User: The target is a GyrI-like domain-containing protein from Pseudomonadota.

Target sequence: MEVVEQGGMTVAGVLVQAPWQRLWDEVPKAWQQVFQRAPELQALQQGPFMDVSLGLVDSAYLQLVGVRLREGAAVPRGFTAVHIPAQKLLRHRHVGPAAGIADSFGAMYAWARRHGVALGDFKLDFGYLPSGDETEHELLAGLLPEVAWRSAHAG

Starting minibinder: MEKKSKLEEIKQIKSEINNILHSLAMSFARELFRLADIFSEEEIEEIKKEMKKEFEKRKEKLLEKFS

Predicted starting complex, target first:
Amino acid sequence: MEVVEQGGMTVAGVLVQAPWQRLWDEVPKAWQQVFQRAPELQALQQGPFMDVSLGLVDSAYLQLVGVRLREGAAVPRGFTAVHIPAQKLLRHRHVGPAAGIADSFGAMYAWARRHGVALGDFKLDFGYLPSGDETEHELLAGLLPEVAWRSAHAG
Amino acid sequence: MEKKSKLEEIKQIKSEINNILHSLAMSFARELFRLADIFSEEEIEEIKKEMKKEFEKRKEKLLEKFS
């Protein structure tokens, strides 16, 4: 686990806003929409498919599933785009299936607590594959105070 | 080194718990996505019921860890 300086990025995909009880209905649909467009995204994406946890708004989680865009890439039609400013993140490499990711985030929050590092609710998870056969993820959690993300538009 | 107020410690623990549970829900959603190509909608609804039971068991275990 290490604290890193992450440069700004634009992420694009399908936005879900739901309480945890409805994530089970909405997130799989969001991934289906993203992966249906995987051939189109191959030329636009920087790195693997990902999700970003943007925070909790009115008891609903704000999630975006999709891709980080390459510099200068256009936002795909119908996708939501978000700019994530440069910031410090706690980084951890998860080795194993997606089912273990919650345990890895748990270890990150526990590590932060032991080392006097304050983490917020912002999270990144890179490593998803269309096949579902991913074996590792890059996990990142934002340090407090949180850095505001903002909407991005194709321009 | 610096003592945190009791209120600040409670907020940090709640945030940690919420973020672990949130990630668990996302992991279960990912699994449902993988299974959707294999199982019918009716079978997926039964799998969701079992996942909700497992989620509650893991929530209880997590809360005990911080009690």

Advisor: All structures and binding effects here are predictions, not measurements, and may be mistaken.

User: The first design makes L24→T, A29→G and L32→M in the binder's first helix. The old residues touch target A102, V27/P28 and W24, respectively. Does complementarity improve?

Advisor: No, predicted binding worsens sharply, with no reliable placement on the target. Lost nonpolar contact or a glycine-loosened helix could be responsible. The starting design remains the incumbent.

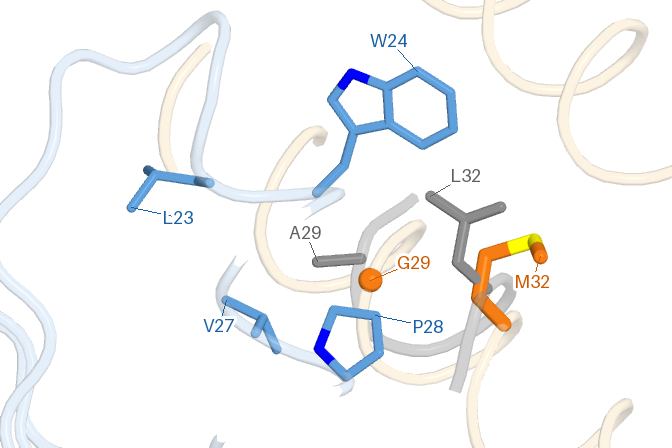
A29→G and L32→M near target W24, V27 and P28, with old side chains gray, new ones orange and target residues blue. Each close-up shows one of several predicted models, with close polar atoms joined by dashes; a bond that most other predictions lack is treated as absent in the text.

User: S15 hydrogen-bonds to target D121. Is S15→Q likely to make the binder stickier?

Advisor: No, likely unchanged, so the incumbent stays. Glutamine keeps that bond and rests against target G120 and D121, apparently adding little.

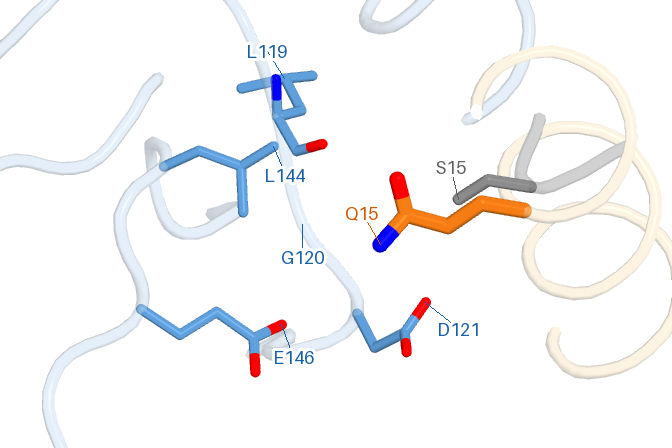
S15→Q near target G120 and D121.

User: E16 touches target Y109 and pairs with R113. On the binder's second helix, K48 pairs with target D25, and F55 meets W20 and W24. Do E16→Y, K48→Y and F55→I make the binder less effective?

Advisor: Yes, far less effective in prediction, with no dependable docking. Two salt bridges and an aromatic contact are removed together, so the blame cannot be assigned.

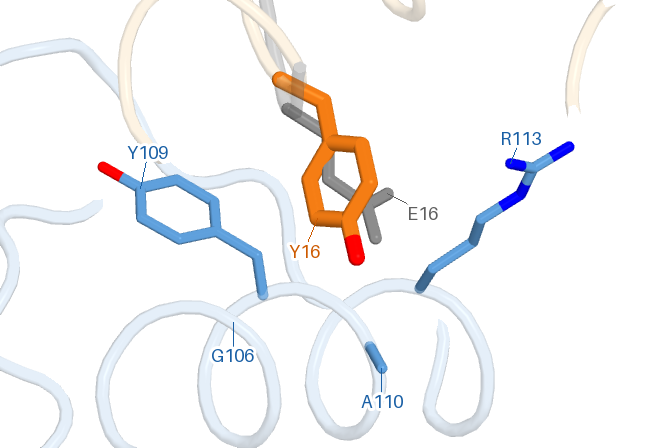
E16→Y near target Y109 and R113.

User: K4 has no steady partner, S15 bonds to target D121, and N19 bonds to target Y109, D121 and K123. Do K4→L, S15→Q and N19→E favour binding or disfavour it?

Advisor: They favour predicted binding, and this becomes the incumbent. E19 forms a salt bridge with target K123, despite the like-charged D121 nearby. Q15 bonds to the target backbone at L119 and G120, and binder Q12 and I13 now reach R113. L4 stays uninvolved. S15→Q did little alone, but no single replacement can be credited.

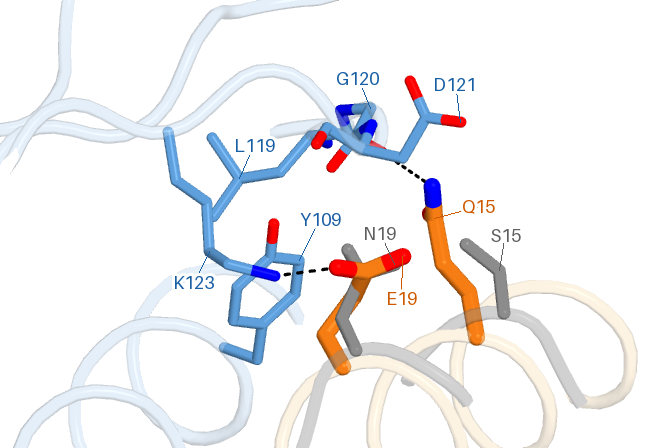
N19→E and S15→Q near target L119, G120, D121 and K123.

User: E16 lies against target Y109 and A110 and pairs with R113. E16→F would impair recognition. True?

Advisor: True, predicted recognition suffers badly, and no convincing complex emerges. Phenylalanine cannot supply the salt bridge and may crowd the site.

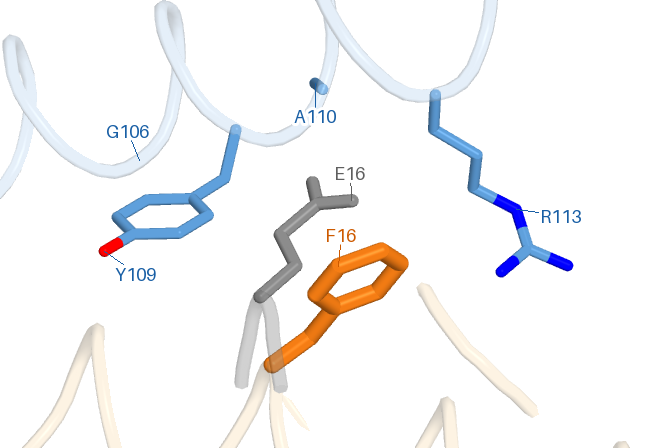
E16→F near target Y109, A110 and R113.

User: I20 touches target G106, H22 meets Y61 and bonds to Q63 and K123, and M51 touches W24. Do I20→T, H22→P and M51→F improve the fit?

Advisor: No, modelled binding is much worse and the placement uncertain. Proline is a plausible culprit, since it disrupts helices and cannot make histidine's hydrogen bonds.

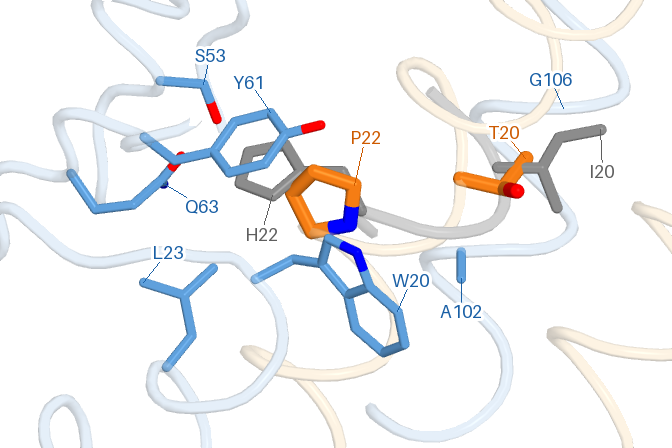
H22→P and I20→T near target Y61, Q63 and G106.

User: Is E16→I, at the residue paired with target R113, likely to make the binder stickier?

Advisor: No, likely far less sticky, again without a trustworthy arrangement. A smaller hydrophobic residue also fails, suggesting that the acidic group matters.

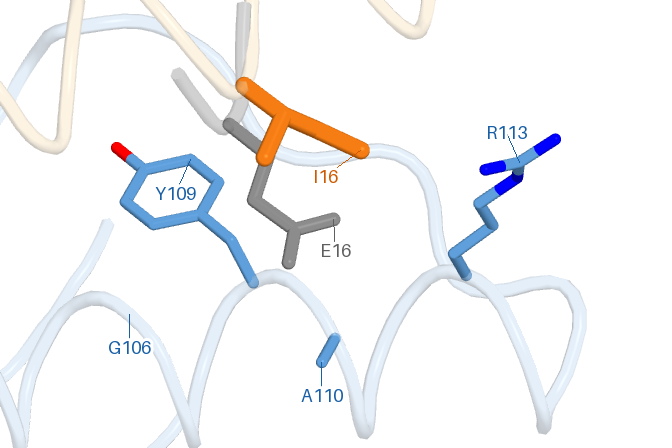
E16→I near target Y109 and R113.

User: E19 sits against target Y109 and D121 and pairs with K123. Does E19→K make the binder less effective?

Advisor: Yes, much less effective in the model. Lysine bonds to the target backbone at L119 and G120, but the salt bridge goes, and binder Q12 and I13 lose R113. A positive charge near K123 is probably unwelcome.

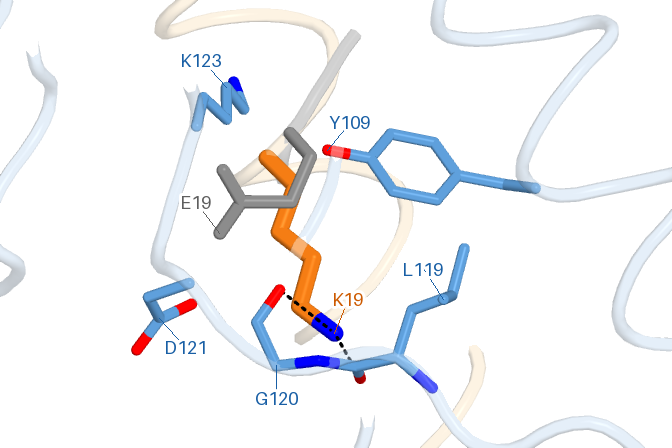
E19→K near target G120, D121 and K123.

User: E2 only grazes target G116. Does E2→A favour binding or disfavour it?

Advisor: Neither, by prediction, so E2 stays. Alanine finds no lasting partner, as suits a peripheral position.

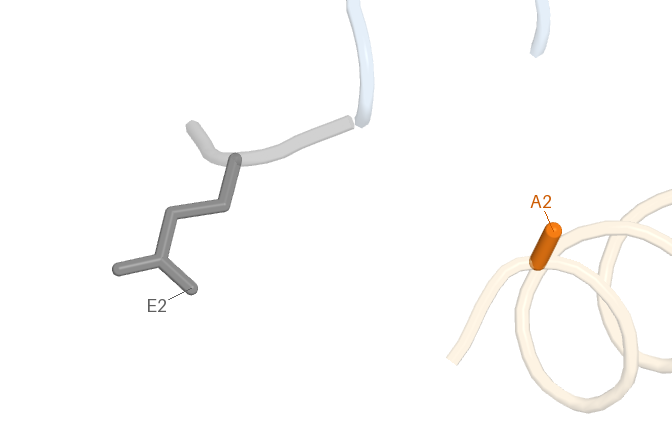
E2→A, with the old binder overlaid on the new pose and no target residue near enough to draw.

User: I20 rests on target G106. I20→T alone would impair recognition. True?

Advisor: Not true; predicted recognition improves, giving a new incumbent. Threonine touches target A102, while binder S23 gains F105 and R30 gains W31, although Q12 and Q15 each lose a hydrogen bond. The smaller residue may let the helix settle better. The earlier failure with T20 now points toward H22→P or M51→F.

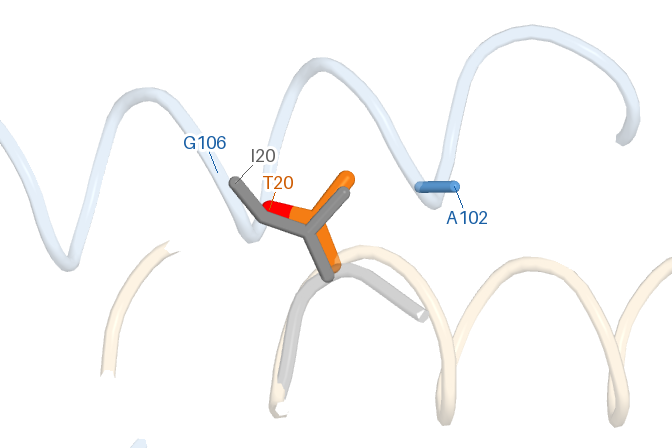
I20→T near target A102 and G106.

User: E16 pairs with target R113, A25 touches W20 and W24, and A29 touches V27 and P28. Do E16→R, A25→K and A29→G improve complementarity?

Advisor: No, computed binding falls steeply. R16 keeps target Y109 but loses the salt bridge, and G29 hardly reaches its neighbours. K25's added contacts around target W20 and L23 apparently cannot compensate.

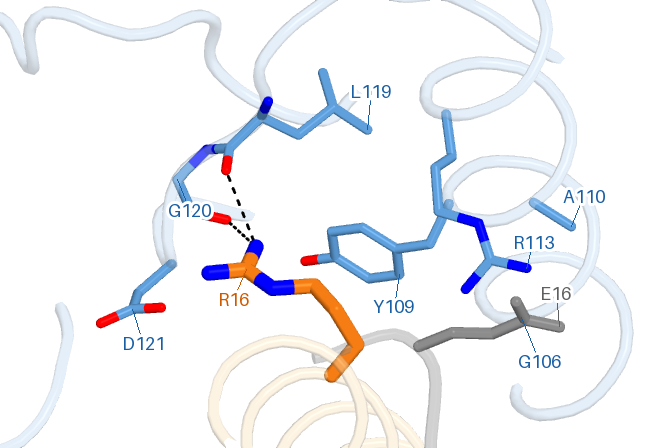
E16→R near target Y109 and R113.

User: F33 lies against target P28, W31, Q32 and F35. Is F33→S likely to make the binder stickier?

Advisor: Yes, likely stickier, and it becomes the incumbent. Serine retains only target P28 and W31. Binder M26 gains contact with L23 and K48 with W24, while R30 loses its salt bridge to E134. Removing bulk may ease the seating, though the contacts do not clearly explain the gain.

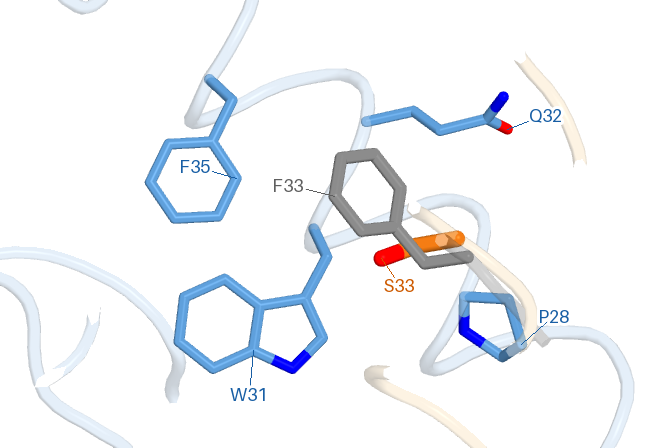
F33→S near target P28, W31, Q32 and F35.

User: E16 pairs with target R113, A29 touches V27 and P28, and second-helix R58 pairs with D103. Do E16→K, A29→V and R58→A make the binder less effective?

Advisor: Yes, predicted to be far less effective, with no credible binding mode. Charge reversal beside R113 fits the other failures at position 16, but its partners may contribute.

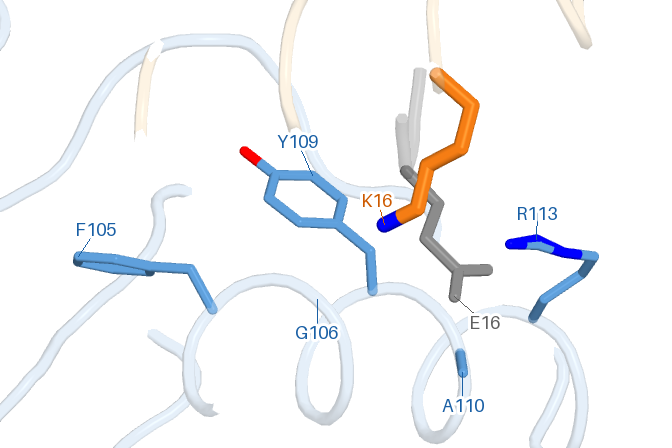
E16→K near target Y109 and R113.

User: Does E19→Q, at the residue paired with target K123, favour binding or disfavour it?

Advisor: Neither, the prediction suggests, so E19 stays. Glutamine hydrogen-bonds to both target D121 and K123. Those bonds, and relief from repelling D121, may offset the lost salt bridge.

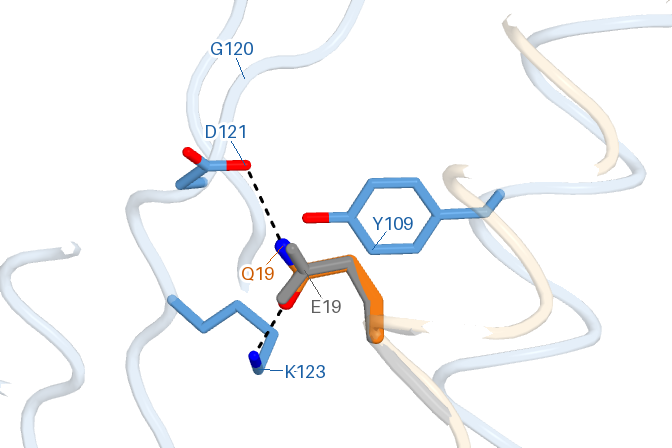
E19→Q near target D121 and K123.

User: Q12 touches target R113, H22 contacts Y61, Q63 and K123, and R58 pairs with D103. Q12→E, H22→N and R58→K would impair recognition. True?

Advisor: True, modelled recognition is severely impaired. E12 still touches target R113, and N22 keeps its partners and adds S53. However, K58 loses D103 and binder A25 loses W20. The cause is unclear from these contacts.

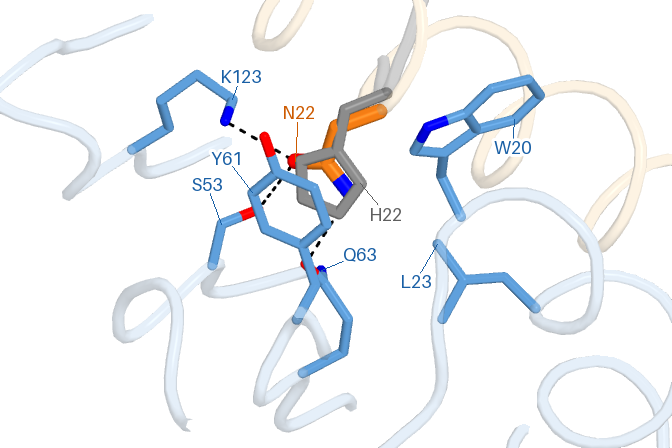
H22→N near target S53, Y61, Q63 and K123.

User: R58 forms a salt bridge with target D103. Does R58→Y improve complementarity?

Advisor: No, predicted binding is about the same, so R58 stays. Tyrosine hydrogen-bonds to D103, suggesting that a neutral partner suffices.

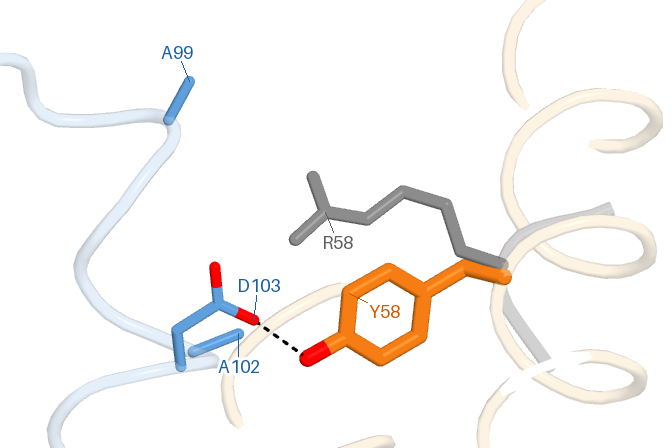
R58→Y near target A102 and D103.

User: M51 now just brushes target W24. Is M51→Q likely to make the binder stickier?

Advisor: No, likely unchanged, and it is not kept. Glutamine touches and hydrogen-bonds to W24, perhaps only repaying the cost of shedding water.

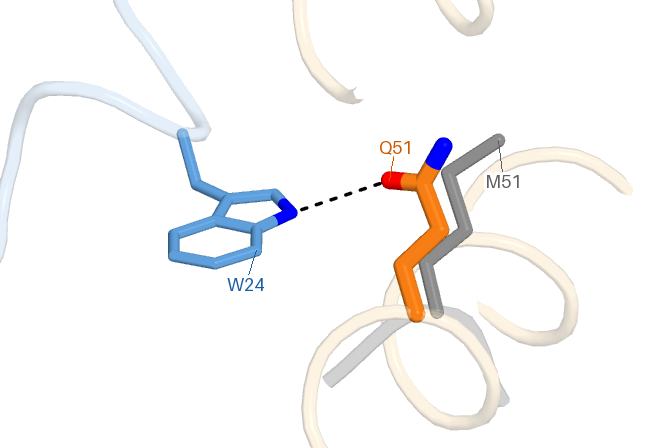
M51→Q near target W24.

User: I13 touches target R113, R30 meets W31, F35 and Y128 and bonds to L129's backbone, and A36 skims Q32. Do I13→V, R30→T and A36→R make the binder less effective?

Advisor: No; about equally effective in prediction, so the incumbent stands. V13 keeps target R113, T30 bonds to W31, and R36 bonds to Q32. Binder R34 takes over the L129 bond, so gains and losses may balance.

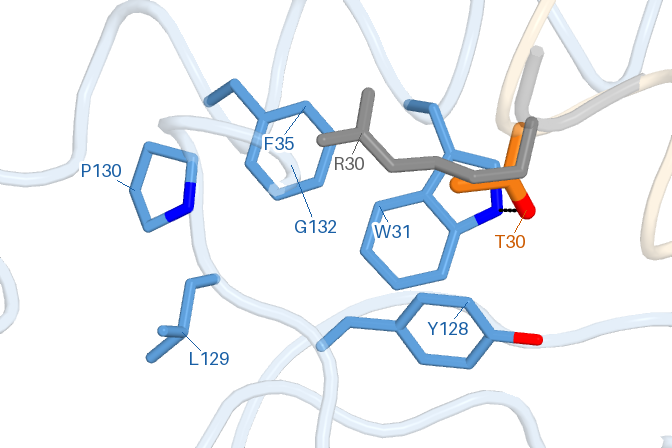
R30→T near target W31, Y128 and L129.

User: Which design is best overall, and what does this target want?

Advisor: The best carries K4→L, S15→Q, N19→E, I20→T and F33→S, and is predicted to bind far better than the start.

Final sequence: MEKLSKLEEIKQIKQEINETLHSLAMSFARELSRLADIFSEEEIEEIKKEMKKEFEKRKEKLLEKFS

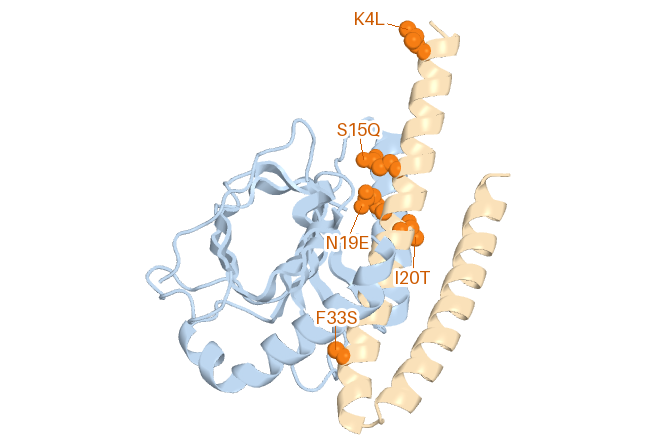
The final complex, with the target pale blue, the binder pale orange and the replaced side chains as orange spheres.

The predictions favour a first helix with glutamate at 16, facing target R113, and glutamate or glutamine at 19, facing K123. They prefer threonine to isoleucine at 20, near target A102, and serine to phenylalanine at 33, beside P28 and W31.

The modelled interface also uses binder H22 against target Y61, Q63 and K123, A25 and A29 against the surface from W20 to P28, and F28 and F55 against W24. None of these is replaced alone, so their individual importance is uncertain. Position 58 accepts arginine or tyrosine opposite target D103, while 2 and 51 appear tolerant.

The clearest things to avoid are hydrophobic residues at 16 and lysine at 19. Positive charge at 16, proline at 22 and glycine at 29 also look unfavourable, though only within combined replacements.